Recognition of a DUF1573 protein by a helical minibinder

The target is a DUF1573 domain-containing protein from Bacteroidota, possibly represented here by a single domain. Its site consists mostly of loops, where prolines and aliphatic side chains lie beside serines and charged residues.

Target sequence: MKKLKISALLAVLAFSTYYAEVLPVANNAIVNVIADAIKWKAESIDVGNIPQGTPKLIRFEFTNTSKAPIIIENVAPACGCTTADYTKTPIAPGKKGFVAANFNAANPGAFVKTVTVTTSDSKTPKTLSFKGTVVAK

Starting binder, 83 residues: GDYEYYKRRMKTADDRRRARQALLYYLYEYPKDRRKVRRKVERYLRRNGYSRRDARDGYYYAYGYLAERLKDNEDDYYYFFNQ

Here is the predicted structure of the unmutated complex.
Amino acid sequence: MKKLKISALLAVLAFSTYYAEVLPVANNAIVNVIADAIKWKAESIDVGNIPQGTPKLIRFEFTNTSKAPIIIENVAPACGCTTADYTKTPIAPGKKGFVAANFNAANPGAFVKTVTVTTSDSKTPKTLSFKGTVVAK
Amino acid sequence: GDYEYYKRRMKTADDRRRARQALLYYLYEYPKDRRKVRRKVERYLRRNGYSRRDARDGYYYAYGYLAERLKDNEDDYYYFFNQ
């Protein structure tokens, strides 16, 4: 009598635990599956001819297409010729963020420069590029 | 301070990223229930292979990261950390 009642109760608890664990597994995978959480308007920008010695601002915009906020964790220009700015606050789902490169245009000639962006949603850094020609005065 | 301590407790960049992303997710889902957010973050981390201690340290690390990031933006800071 007591053993049968206790066994039935334990079976109910085990079923509830098993069922609950199966359902939360899908929720736990959300953070790992949202790999393409960012949609860039452009990943490469051609600024054309720019005058030597006049800094050029290049702005890369994106939309957070995921279901969680995103933070830009790091922005690293490839050279000292470029300083970076970016959205410092969390970017909510459906909202826009930016990465900006301020290029000093000190050296004449054709150039291709990159900015590497690390975001909270991905292990893989994103490489943005901008190109053009610095025209000597 | 406490942020630097918890940051060192999170040994890899993947550990730190995973904790931060979990906190961002649950803060967005439950913006007015800090106890639930903590519980959800710690449970998520434990289900992803972290010990009870590492899950707690991951929560405190991520909390400190976001607080430090937002300390100069009062509106966003209060949105995430003030009930």

The binder meets this site with its second and fourth helices and the loop that follows. All structures and outcomes are model predictions, untested by experiment. Each variant is made from, and compared with, the best design so far, called the incumbent.

The first variant is R17N, in the second helix, where Arg17 lies against the target's Ser122 and Lys123. Given this mutation, the binder is predicted to bind worse. No reliable pose emerges; asparagine may be too short to reach that loop.

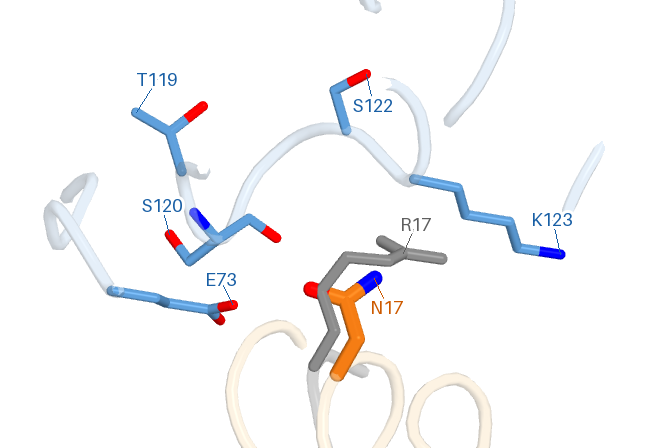
R17N near target Ser122 and Lys123, with the old side chain gray, the new one orange and target residues blue. In every panel, a dashed line is a polar contact in that particular model; the text counts only contacts that most of the models share.

Y44Q/Y65R/R69M alters the third and fourth helices. Tyr44 grazes target Asn28 and Val31, Tyr65 rests on target Ile71, and Arg69 hydrogen-bonds to the target backbone at Ile72 and Lys88. By the model's reckoning, this variant is weaker than the incumbent. Its placement is uncertain, and no one mutation can be blamed.

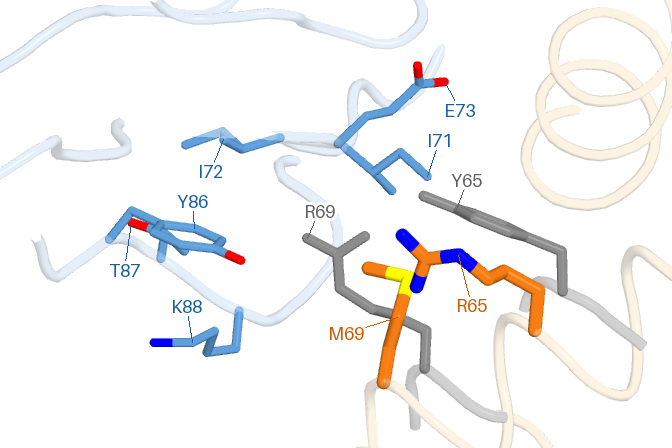
R69M and Y65R near target Ile71, Ile72 and Lys88.

Y28L replaces a second-helix tyrosine lying against target Pro69 and Pro93. Predicted affinity declines. The model offers no dependable pose, but aromatic faces stack well on proline rings, and leucine probably makes a poorer cover.

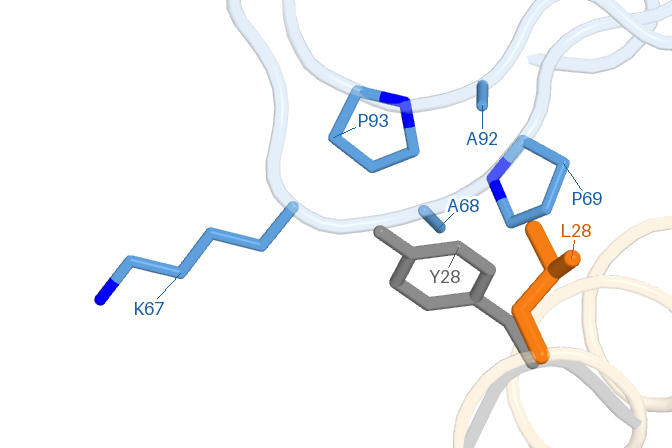
Y28L, laid onto the earlier pose, near target Pro69 and Pro93.

In L24E/Y25P/L70M, the outgoing Leu24 touches target Pro69 and Ile71, Tyr25 touches target Ile30 and Ala68, and Leu70 touches target Pro90. With these mutations, binding is expected to weaken. The pose is unresolved. A charge against nonpolar groups and a proline within a helix are both plausible, unseparated causes.

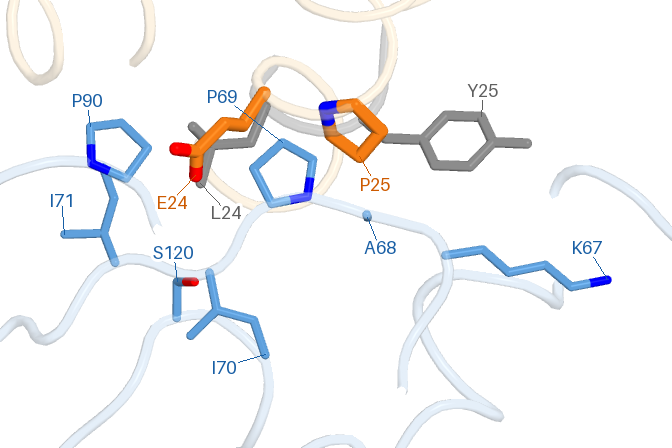
L24E and Y25P, laid onto the earlier pose, near target Ala68, Pro69 and Ile71.

Q21F/L24I/R69Y changes Gln21, which hydrogen-bonds to target Ser120 and touches Asp121, along with Leu24 on the Pro69 and Ile71 patch and the backbone-binding Arg69. The model rates this variant a weaker binder than the incumbent. With no trustworthy pose, the contacts cannot say why.

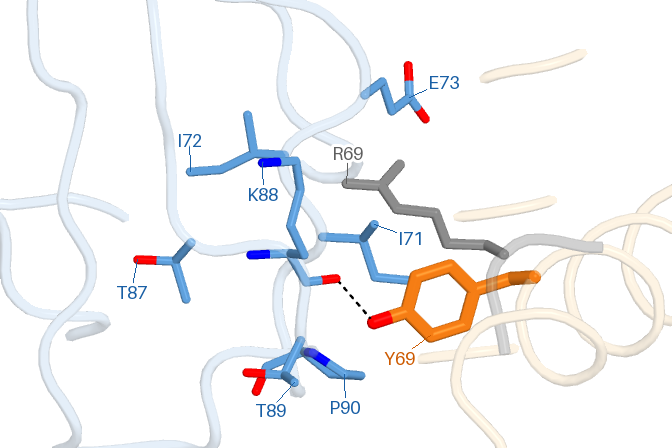
R69Y near target Ile71, Ile72 and Lys88.

Q21V alone replaces the glutamine that meets target Ser120 and Asp121. Predicted affinity rises greatly, and this variant becomes the incumbent. Val21 only brushes the target, but the pose shifts. Binder Tyr26 gains target Ile30, Tyr28 gains target Ala92, and Arg69 trades its backbone hydrogen bonds for contact with target Glu73. The smaller side chain probably lets the helices settle into a better fit.

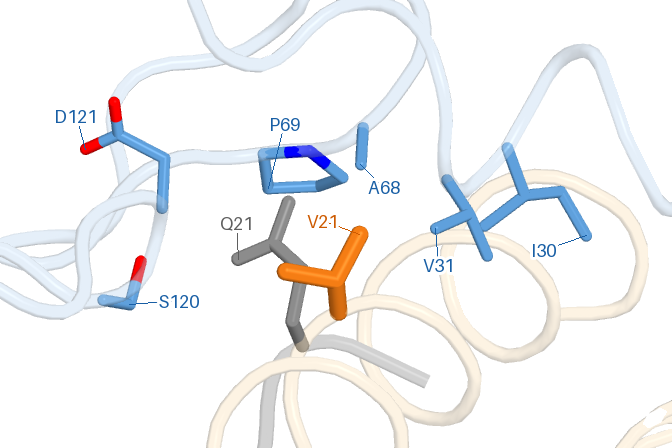
Q21V near target Ile30, Ala68, Ser120 and Asp121.

D14E lengthens a second-helix aspartate that forms a salt bridge with target Lys123. Given this mutation, the binder is expected to bind about the same, so the incumbent stays. Glutamate keeps the bridge, presumably because the flexible lysine accommodates either length, while binder Tyr44 loses contact with target Val31.

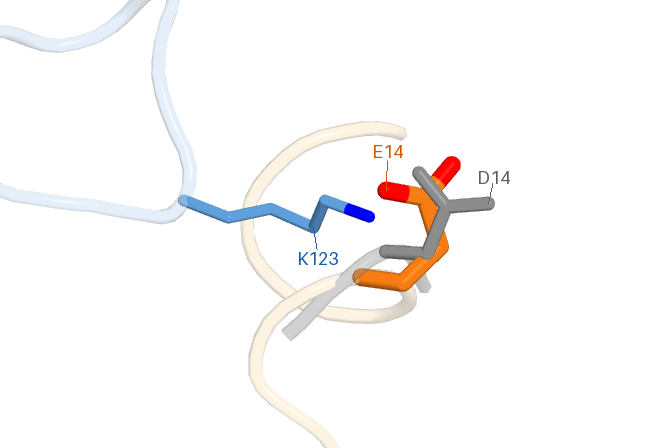
D14E beside target Lys123.

R20F replaces a second-helix arginine that, in the incumbent, pairs with target Glu73 and hydrogen-bonds to the backbone of target Ser120 and Ser122. By the model's reckoning, the variant is far weaker. It has no credible pose, and a phenyl ring can supply none of those polar interactions.

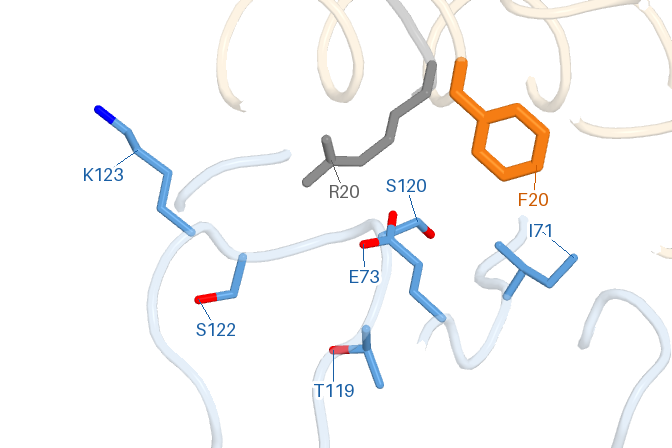
R20F near target Glu73, Ser120 and Ser122.

Y28D changes the tyrosine now covering target Pro69, Ala92 and Pro93. Predicted affinity falls. Asp28 reaches only Pro69, and binder Arg17 loses contact with target Ile34. Taken with Y28L, this suggests that the patch needs a broad ring.

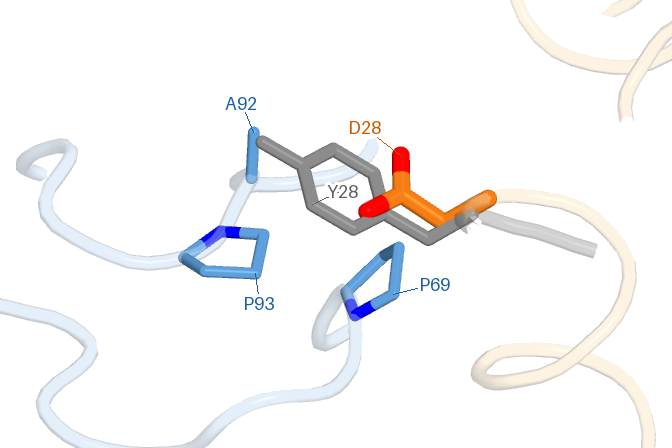
Y28D near target Pro69, Ala92 and Pro93.

Y65I/R69Q/L70V alters the fourth helix, where Tyr65 hydrogen-bonds to target Glu73 and touches Ser120, Arg69 pairs with Glu73 and touches Ile71, and Leu70 skims target Pro90. So changed, the binder is predicted to bind far worse. The model cannot place it firmly. Losing both polar links to Glu73 may contribute, though the mutations act together.

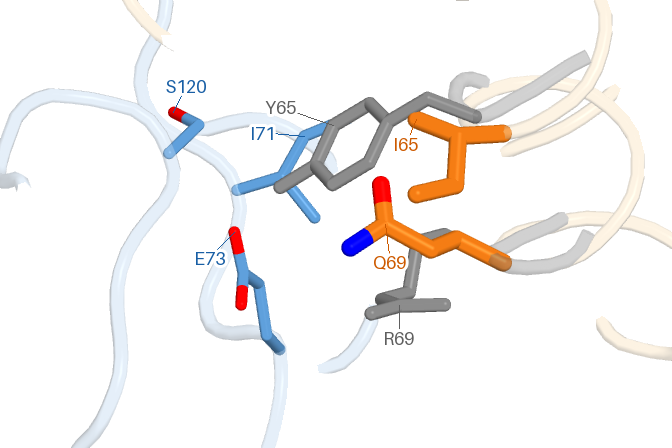
R69Q and Y65I, laid onto the earlier pose, near target Ile71, Glu73 and Ser120.

R20S puts serine in place of the arginine linking target Glu73, Ser120 and Ser122. The model judges it a much weaker binder than the incumbent. No clear pose forms; serine can donate a hydrogen bond but probably lacks the reach.

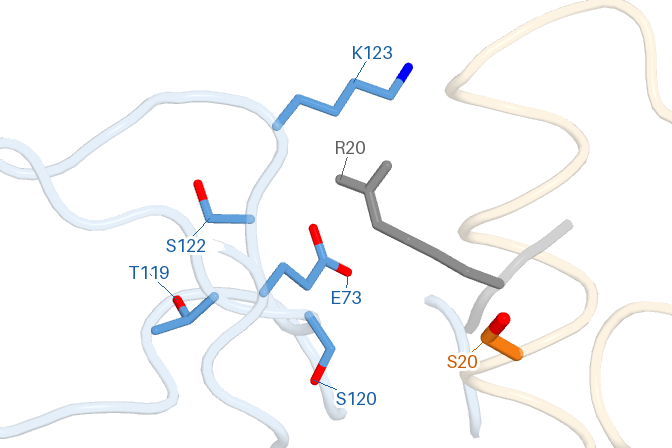
R20S near target Glu73, Ser120 and Ser122.

R69F replaces the arginine that lies on target Ile71 and forms a salt bridge with Glu73. Predicted affinity improves, and the mutation joins Q21V in the incumbent. Phe69 keeps the Ile71 contact without the bridge. A ring may cover isoleucine well enough to outweigh an exposed ion pair. The earlier methionine, tyrosine and glutamine here all came with other mutations, so they are not direct comparisons.

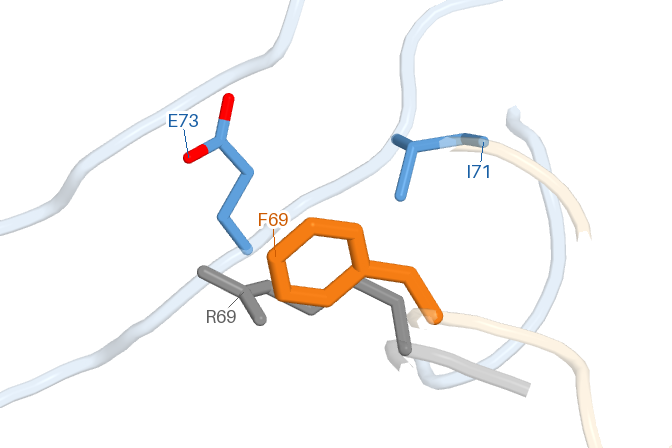
R69F beside target Ile71 and Glu73.

R20N changes Arg20, which in this incumbent touches target Ser120 and hydrogen-bonds to the backbone there and at Ser122. With this mutation, binding is expected to be far weaker. The pose is again indeterminate, suggesting that a short amide cannot replace the long guanidinium-tipped chain.

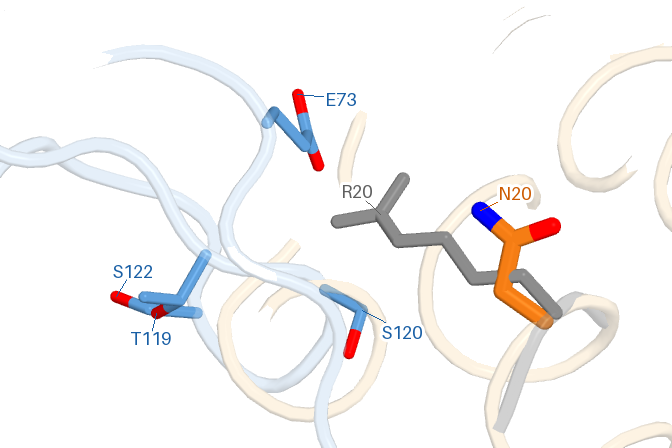
R20N, laid onto the earlier pose, near target Ser120 and Ser122.

L24A/F69K/L70F changes Leu24 on target Pro69 and Ile71, Phe69 on Ile71, and Leu70 at the edge of target Pro90. By the model's reckoning, this variant falls far below the incumbent. No convincing pose results. Thinner nonpolar cover over Ile71 is one possible cause, but crowding by Phe70 is another.

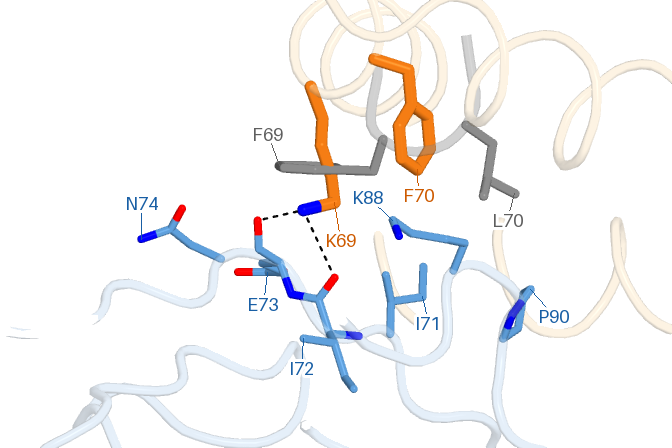
F69K and L70F near target Ile71, Glu73 and Pro90.

R20Y substitutes tyrosine for the arginine holding the backbone of target Ser120 and Ser122. Predicted affinity drops sharply, and the binder's position is uncertain. Size and a hydroxyl seem insufficient; arginine probably fits because it combines length, flexibility and multiple hydrogen-bond donors.

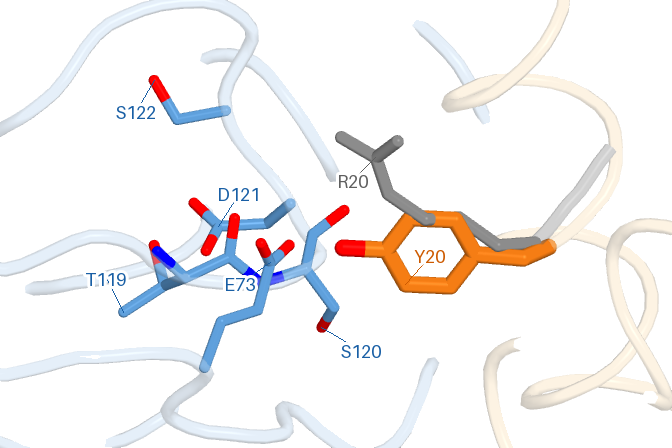
R20Y, laid onto the earlier pose, near target Ser120 and Ser122.

A13L/D14E/Y77F changes Ala13 and Asp14, which respectively graze and press against target Lys123, and the loop residue Tyr77, which has no consistent target contact. Given these mutations, the binder is predicted to bind better, and all are kept. The pose shifts: Leu13 lies against Lys123 while Glu14 only brushes it, Phe77 meets target Pro69 and Pro90, and Leu70 gains target Ile71. Added nonpolar contact is a plausible reason. D14E alone made little difference earlier, but neither of the other mutations is isolated.

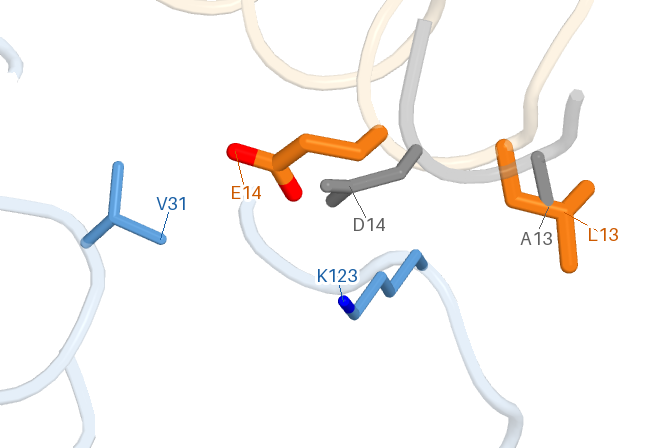
D14E and A13L near target Lys123 and Val31.

The best design overall carries A13L/D14E/Q21V/R69F/Y77F. It is predicted to bind far better than the starting binder, with a confidently modelled interface.

Final binder: GDYEYYKRRMKTLEDRRRARVALLYYLYEYPKDRRKVRRKVERYLRRNGYSRRDARDGYYYAYGYLAEFLKDNEDDFYYFFNQ

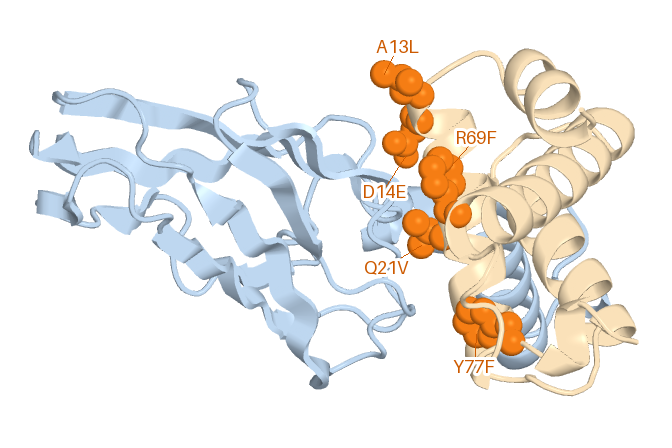
The final complex, with the target pale blue, the binder pale orange and side chains that differ from the start as orange spheres.

For this target, the predictions favor a polar anchor beside a broad nonpolar surface. The anchor is binder Arg20, bonded to the backbone of target Ser120 and Ser122. It is supported by binder Arg17 along target Asp121 to Lys123 and by binder Tyr65, which hydrogen-bonds to target Glu73. The nonpolar surface needs an aromatic ring at binder position 28, over target Pro69, Ala92 and Pro93. Binder Leu24, Leu70 and Phe77 cover target Pro69, Ile71 and Pro90, while Leu13 and Tyr25 lie against target Lys123 and Lys67, though none of these is tested alone. Compact valine is preferred to glutamine at binder position 21, and phenylalanine to arginine at 69, where the ring finally rests against target Glu73. Position 14 accepts either acid. The predictions argue against replacing Arg20, shortening Arg17, or putting smaller or charged side chains over the target's prolines.